# Side-chain swaps at the interface of a nanobody and a PTS EIIA domain

Target sequence: DRTFASGVMGKGIAIRPTQGRLYAPVDGTVASLFKTHHAIGLASRGGAEVLIHVGIDTVRLDGRYFTPHVRVGDVVRQGDLLLEFDGPAIEAAGYDLTTPIVITN

Starting nanobody sequence: DVQLVESGGGLVQAGGSLRLSCAASGFTSGFILMYWGRQAPGKGREWVSGIESDGDDTAYASSVKGRFTISRDNAKNTLYLQMNNLKPEDTALYYCAKLPFEGEEVYAYWGQGTQVTVSS

Structure prediction before any mutation:
């Protein structure tokens, strides 16, 4: 189990995706989806809100190479597909695919 | 060192407007995004709105979309939340957060918050 300090600091990890697909890490509801579809927030059933941000500085791609499979308000279960992205194209464009996953509340 | 200071809260009638500010200082690295959250009495904290480092890409919780607008002034290192058509359920302590990127660990920094109270 992970414990986060409340009110002052959130904690997260970073992963390197291998398949160009982002799956829900927990059951919950899609709480936010950035306009360029590179980042998504989930409100988990337990109350934690989780931000998943695919890549570093990938907002600069202006949505290129990202395909959403969900909308804000959708109920998801662990393992549901959230986003697809063309990892090789993103890397060829000069971007790092390191993907932070952070508790935001 | 690192500080986030919220201001602009207050008491307002339903249907009214407020503009919140968050002054950020002490950050020396880049960041992924900044965001506003809120905590209503008797409830957990919830995410409200975020804005990416480019200053243009934004996201909103469904409960505030169309009524709230997040923005950022790069020159002042200040985050704003324009809140229109306020409702009693918007009553909460509003806090801002910044998500810096530093290597393999990622931490959100939160301010102390500013109180918004919406009366009917």

The target was the EIIA type-1 domain of the beta-glucoside-specific PTS component EIIBCA from *Dickeya chrysanthemi*. Residues are numbered sequentially along each chain, without an antibody numbering scheme.

The site lay largely across the target's strands. In the starting nanobody, CDR1 and CDR2 covered a patch around target F34, H38 and H53. CDR3 and the adjoining framework paired with the target backbone at V8, G10 and G12, beside the nonpolar target residues P100 and V102. All structures and binding effects described here were computed and would need confirmation by experiment.

## 1. Positions 56 and 99

Swapping D to S at position 56 and L to I at position 99 was predicted to benefit binding. Residue 56 moved from grazing target K35 to grazing target V59, while I99 kept the hydrophobic contact with target V102. Binder W110 gained a backbone hydrogen bond to target G7, although some packing was lost elsewhere. Neither swap clearly explained the gain, and both were carried forward.

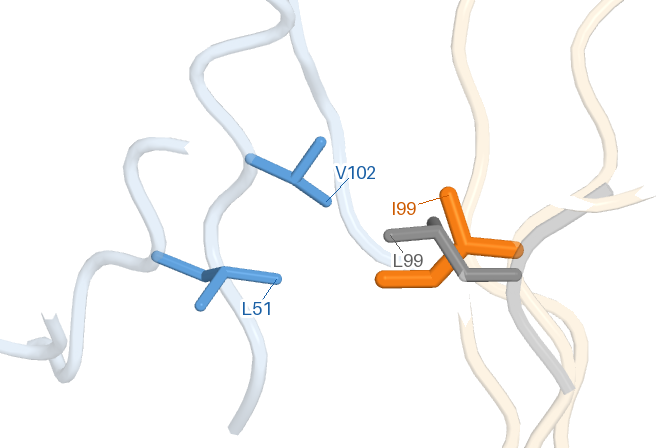
The L to I swap at position 99 near target L51 and V102, with the old side chain gray, the new one orange and target residues blue. Throughout, dashed lines are the polar contacts of just the one model drawn; the text goes by what most predictions agree on, which may be fewer bonds.

## 2. Positions 56, 101 and 108

Calculations indicated that S to D at position 56, F to Y at 101 and A to N at 108 were together about neutral toward complex formation. Y101 traded packing on target T98 and P100 for a hydrogen bond to target D96, and N108 reached target V102 and the I103 backbone. The nanobody also shifted, and its Y35 lost a hydrogen bond to target T104, perhaps offsetting these gains. The swaps were not kept.

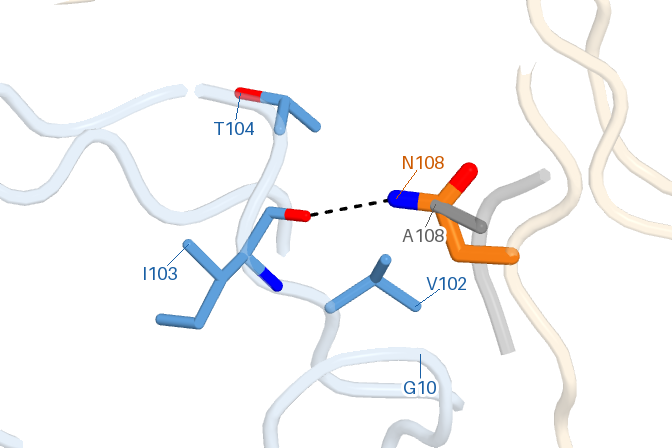
The A to N swap at position 108, with target G10, V102 and I103.

## 3. Positions 32 and 57

The mutant with I to N at position 32 and D to S at 57 was predicted to bind worse and was set aside. Polar N32 no longer rested on target H53 and P100. The shorter S57 still hydrogen-bonded to target T36, but lost the aspartate's packing on target F34 and its bonds to the K35 and T36 backbone. Either loss could have been responsible.

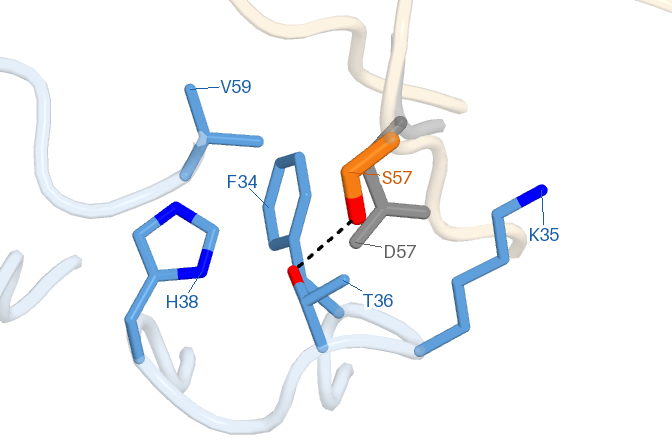
The D to S swap at position 57, with target F34, K35 and T36.

## 4. Positions 54, 99 and 106

After swaps of D to Y at position 54, I to Y at 99 and V to I at 106, predicted affinity was greatly reduced. The complex could not be modelled reliably, so the new contacts were unknown. Binder I99 and V106 had both lain against target V102, where larger side chains may not have fitted. The mutant was discarded.

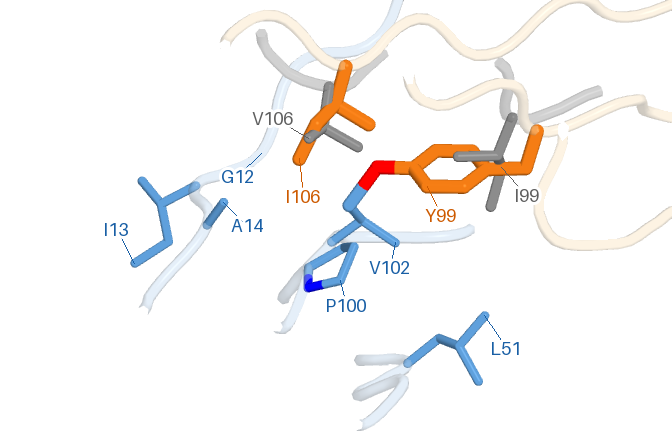
The swaps V to I at position 106 and I to Y at 99, with target G12, P100 and V102.

## 5. Positions 101, 102 and 108

With F to L at position 101, E to R at 102 and A to T at 108 in place, modelled binding stayed roughly level. L101 held target I56 but released T98 and P100, and R102 brought a positive charge near target R2. Added packing of T108 on target G10 and a salt bridge from binder D1 to target R2 may have compensated. The best design so far was unchanged.

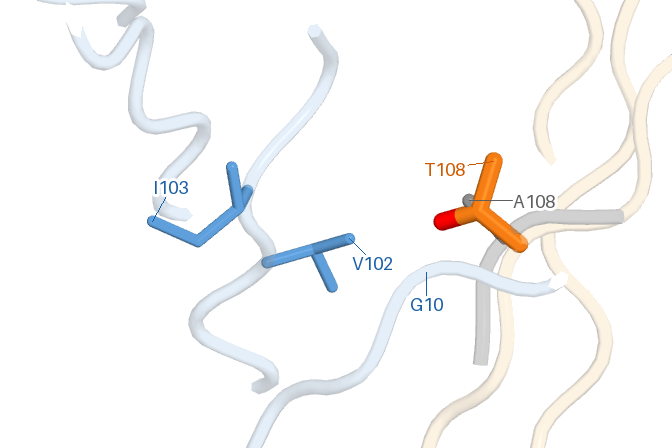
The A to T swap at position 108, with target G10, V102 and I103.

## 6. Positions 101, 105 and 108

Swapping F to Y at position 101, E to D at 105 and A to T at 108 made little difference to predicted binding. The hydroxyl of T108 bonded to the target I103 backbone, but Y101 packed only on target I56, and D105 scarcely reached target K11. Gains and losses apparently balanced, and nothing was carried forward.

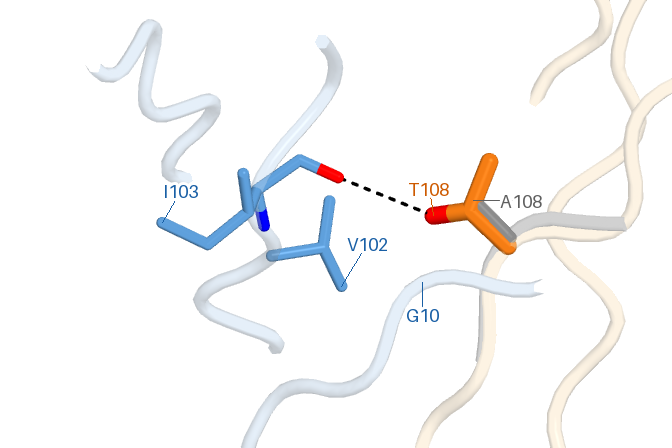
Target G10, V102 and I103 around the A to T swap at position 108.

## 7. Positions 56 and 58

Swapping S to M at position 56 and T to F at 58 was predicted to harm binding. M56 found no lasting partner and F58 only brushed target F34 and K35, so the added hydrophobic surface probably went unburied. Binder F101 also lost contact with target T98 and P100. Both swaps were dropped.

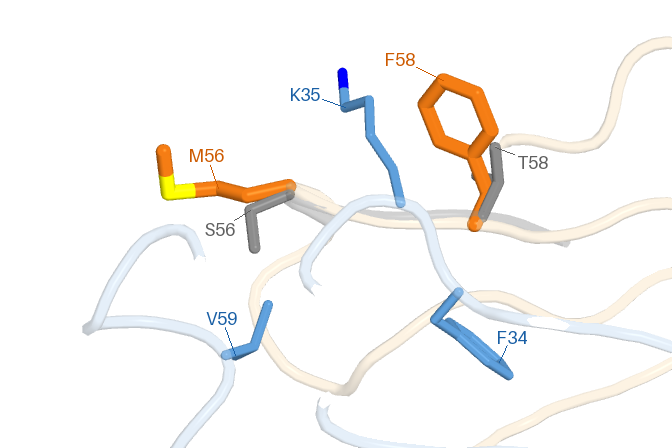
The swaps T to F at position 58 and S to M at 56, with target F34, K35 and V59.

## 8. Positions 30, 32 and 108

Calculations indicated that G to K at position 30, I to L at 32 and A to N at 108 favored complex formation. K30 placed a positive charge near target D57, though contact was slight, and L32 preserved the packing on target H53 and P100. N108 kept its backbone pairing with target G10, while its longer, polar side chain met target V102 and bonded to the I103 backbone. Asparagine had brought no net gain in mutant 2, so it could not be credited alone. All three swaps entered the best design so far.

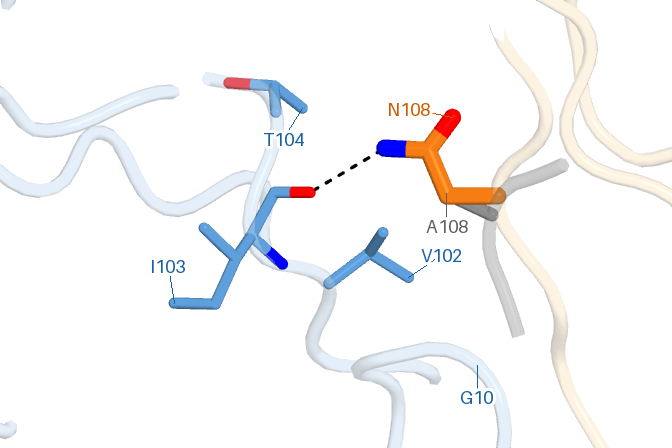
The A to N swap at position 108, beside target G10, V102, I103 and T104.

## 9. Positions 29, 100 and 101

The mutant with S to G at position 29, P to V at 100 and F to L at 101 was predicted to bind better. Residues 29 and 100 made no stable target contact before or after, and L101 simply kept target I56. The gains arose elsewhere: binder E102 formed a salt bridge with target R2, and the nanobody's N-terminus engaged target T3 and A5. Adding glycine and removing proline may have let the loops settle differently. All three swaps were retained.

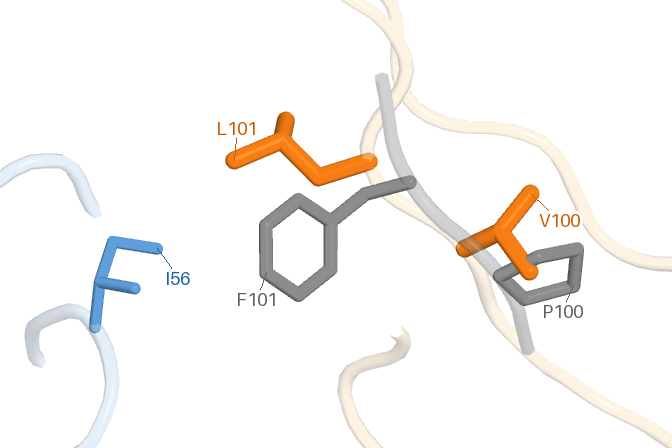
The swaps F to L at position 101 and P to V at 100, with target I56.

## 10. Positions 35 and 58

After swaps of Y to Q at position 35 and T to Q at 58, computed affinity was reduced. Q35 still touched target T104 but lacked the tyrosine's hydrogen bond to its backbone, plausibly for want of reach. Residue 58 remained peripheral, making position 35 the likelier cause. The mutant was not kept.

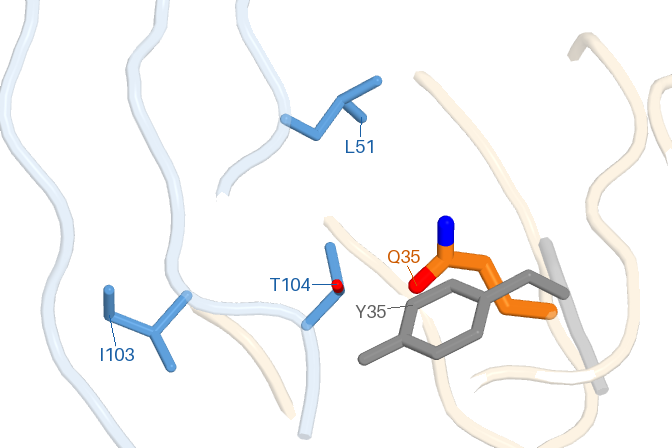
The Y to Q swap at position 35, with target L51, I103 and T104.

## 11. Positions 56 and 103

With S to D at position 56 and G to N at 103 in place, predicted binding fell. D56 gained a hydrogen bond from its backbone to target K35, and residue 103 stayed off the interface. However, binder L32 lost target H53 and binder W47 lost target S32. Removing glycine may have constrained CDR3, but the contacts did not settle the cause. Neither swap was adopted.

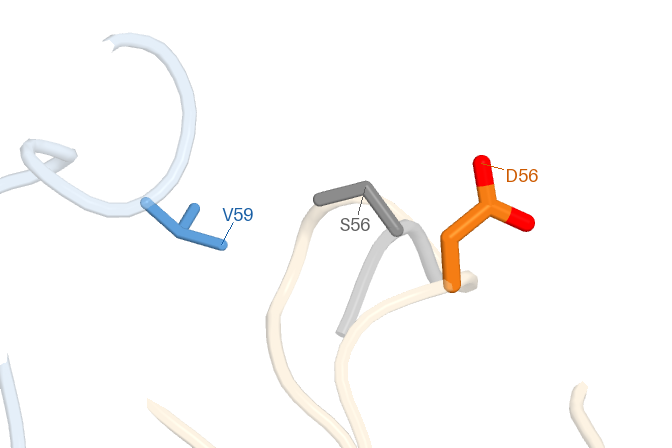
The S to D swap at position 56, with target V59.

## 12. Positions 51, 107 and 109

Swapping I to A at position 51, Y to S at 107 and Y to W at 109 left modelled binding about the same. Residue 51 remained marginal, S107 gave up target M9 and K11, and the tyrosines' hydrogen bonds to target R2 disappeared. W109 preserved aromatic packing on target R2, F4 and M9, which, with a new salt bridge from binder E105 to target R2, may have sufficed. The best design so far stood.

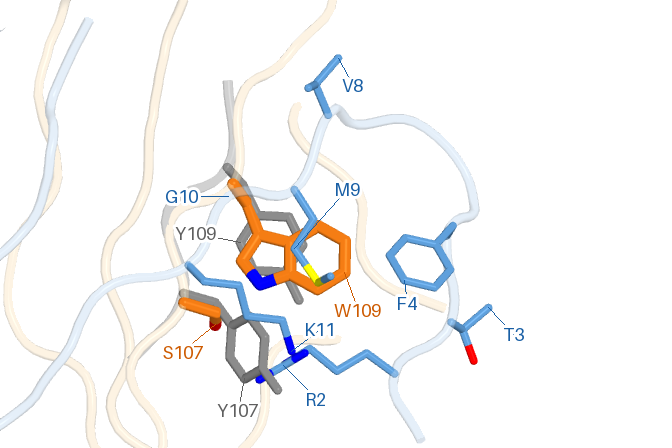
The swaps Y to W at position 109 and Y to S at 107, with target R2, F4, M9 and K11.

## 13. Positions 35, 106 and 109

Swapping Y to N at position 35, V to I at 106 and Y to R at 109 was predicted to be very harmful. I106 kept the valine's contacts, but the short N35 lost target T104, and the nanobody shifted. R109 left the target's R2, F4 and M9 patch, possibly repelled by its arginine. The mutant was rejected.

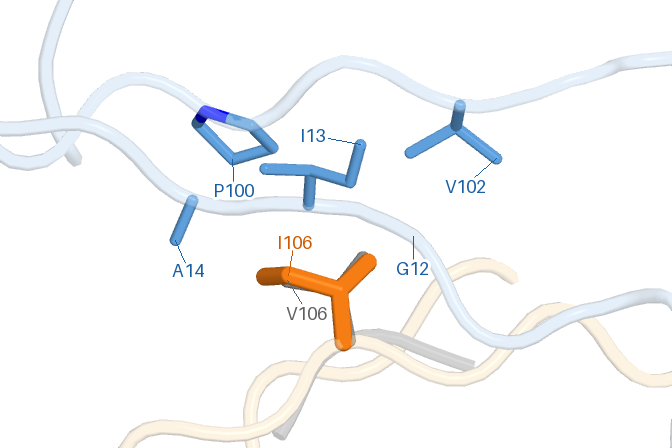
The V to I swap at position 106, with target G12, P100 and V102.

## 14. Positions 32, 102 and 108

Calculations indicated that L to I at position 32, E to R at 102 and N to T at 108 were roughly neutral toward complex formation. I32 kept target H53 and exchanged P100 for I56. R102 replaced the salt bridge to target R2 with a hydrogen bond to target T3, and T108 retained only its backbone pairing with target G10. The lost contacts thus seemed replaceable, but the swaps were not carried forward.

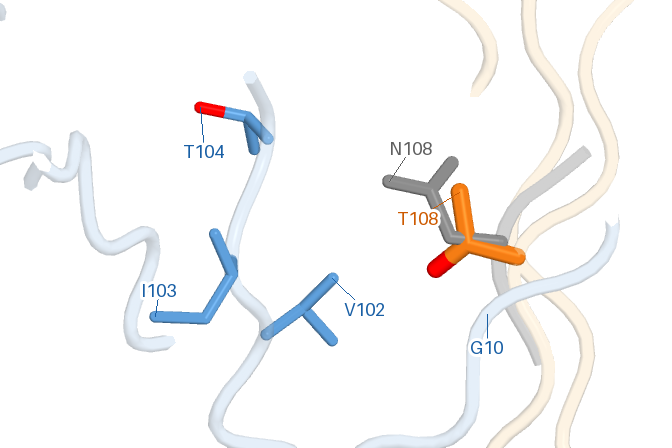
The N to T swap at position 108, with target G10, V102 and I103.

## 15. Positions 56, 102 and 105

The mutant with S to D at position 56, E to T at 102 and E to Q at 105 was predicted to bind worse and was dropped. D56 only grazed target K35, while the neutral T102 and Q105 gave up salt bridges to target R2 and K11, respectively. Since mutant 14 had tolerated losing E102, the cost may have come from losing E105 as well, or from D56.

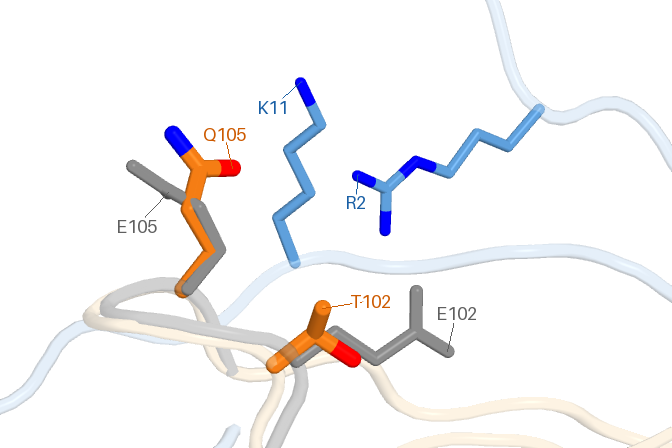
The swaps E to T at position 102 and E to Q at 105, with target R2 and K11.

## 16. Positions 32 and 52

After swaps of L to Y at position 32 and E to M at 52, predicted affinity was sharply reduced. Y32 added hydrogen bonds to target H53 and the G55 and I56 backbone. M52 preserved the glutamate's packing but lost its hydrogen bonds to target H38 and H53. These histidines probably favored a carboxylate partner, although the bulk of Y32 could also have contributed. The swaps were discarded.

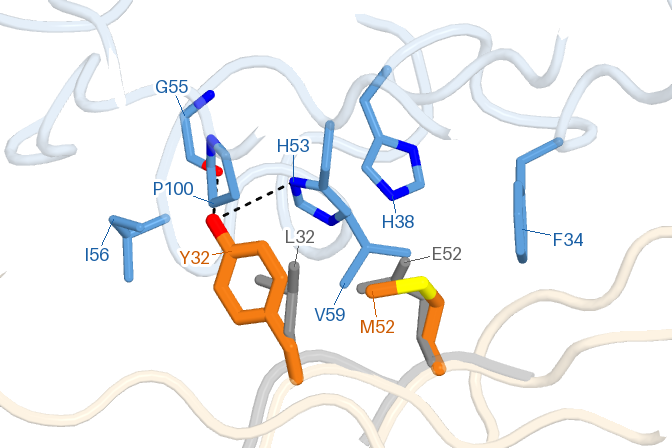
The swaps E to M at position 52 and L to Y at 32, with target F34, H38, H53 and I56.

## 17. Positions 57, 102 and 108

With D to H at position 57, E to Y at 102 and N to I at 108 in place, computed binding fell. H57 bonded to target D62 but abandoned the hydrogen bonds to target K35 and T36. Y102 lost target R2, and nonpolar I108 could not bond to the target I103 backbone. Similar losses at 102 and 108 had been tolerated in mutant 14, which pointed tentatively to position 57. Nothing was retained.

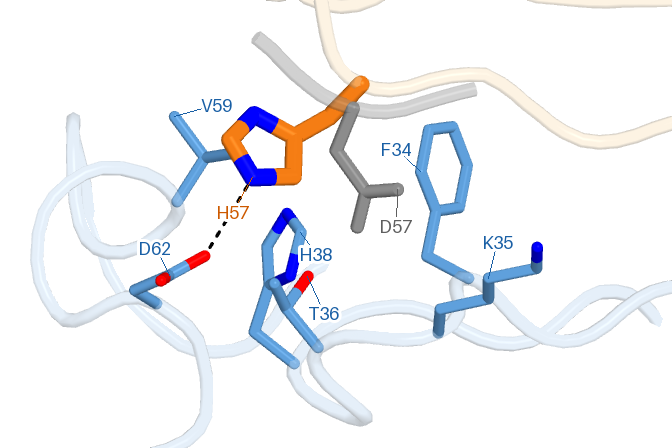
The D to H swap at position 57, with target K35, T36, V59 and D62.

## 18. Positions 52, 56 and 106

Swapping E to L at position 52, S to L at 56 and V to H at 106 made predicted binding much weaker. No dependable model of the complex emerged, so any explanation remained conjecture. Leucine could not reproduce the bonds of E52 to target H38 and H53, and H106 may have crowded target G12 and P100. The mutant was set aside.

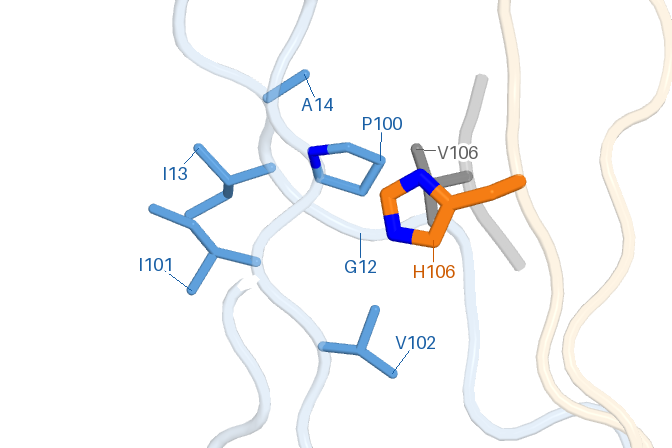
The V to H swap at position 106, with target G12, P100 and V102.

## The resulting design and the target's preferences

Mutant 9, which combined its own swaps with those of mutants 1 and 8, was the best overall. It was predicted to bind far better than the starting nanobody, with moderate confidence in the modelled interface.

Final sequence: DVQLVESGGGLVQAGGSLRLSCAASGFTGKFLLMYWGRQAPGKGREWVSGIESDGSDTAYASSVKGRFTISRDNAKNTLYLQMNNLKPEDTALYYCAKIVLEGEEVYNYWGQGTQVTVSS

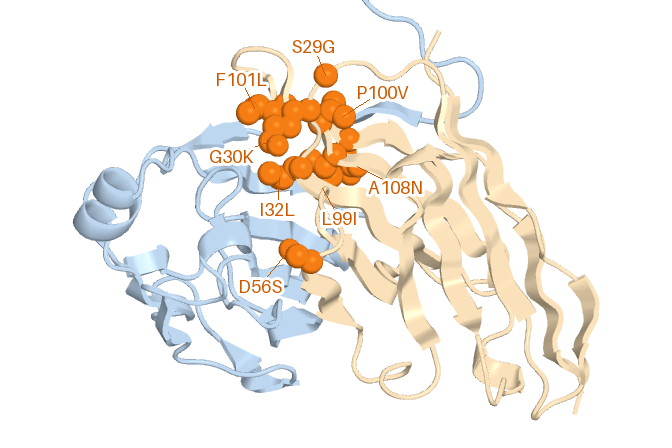
The final complex, with the target pale blue, the binder pale orange and side chains that differ from the start as orange spheres.

The predictions favored a binder with well-placed polar anchors: glutamate at 52 for target H38 and H53, aspartate at 57 for the target's K35 and T36 loop, and tyrosine at 35 for the target T104 backbone. Around these, they favored medium-sized aliphatic residues at 32, 99 and 101 and valine at 106, covering target H53, I56, P100 and V102. Binder residues 106, 108 and 110 paired with the target backbone, with asparagine or threonine acceptable at 108. An aromatic ring at 109 and some negative charge at 102 and 105 appeared to suit the region around target R2 and K11.

The predictions disfavored mutants that replaced the polar anchors, enlarged residue 106, put tyrosine at 99, added large hydrophobic groups at 56 or 58, or neutralized both E102 and E105. Because every mutant combined swaps, each of these preferences remains an inference.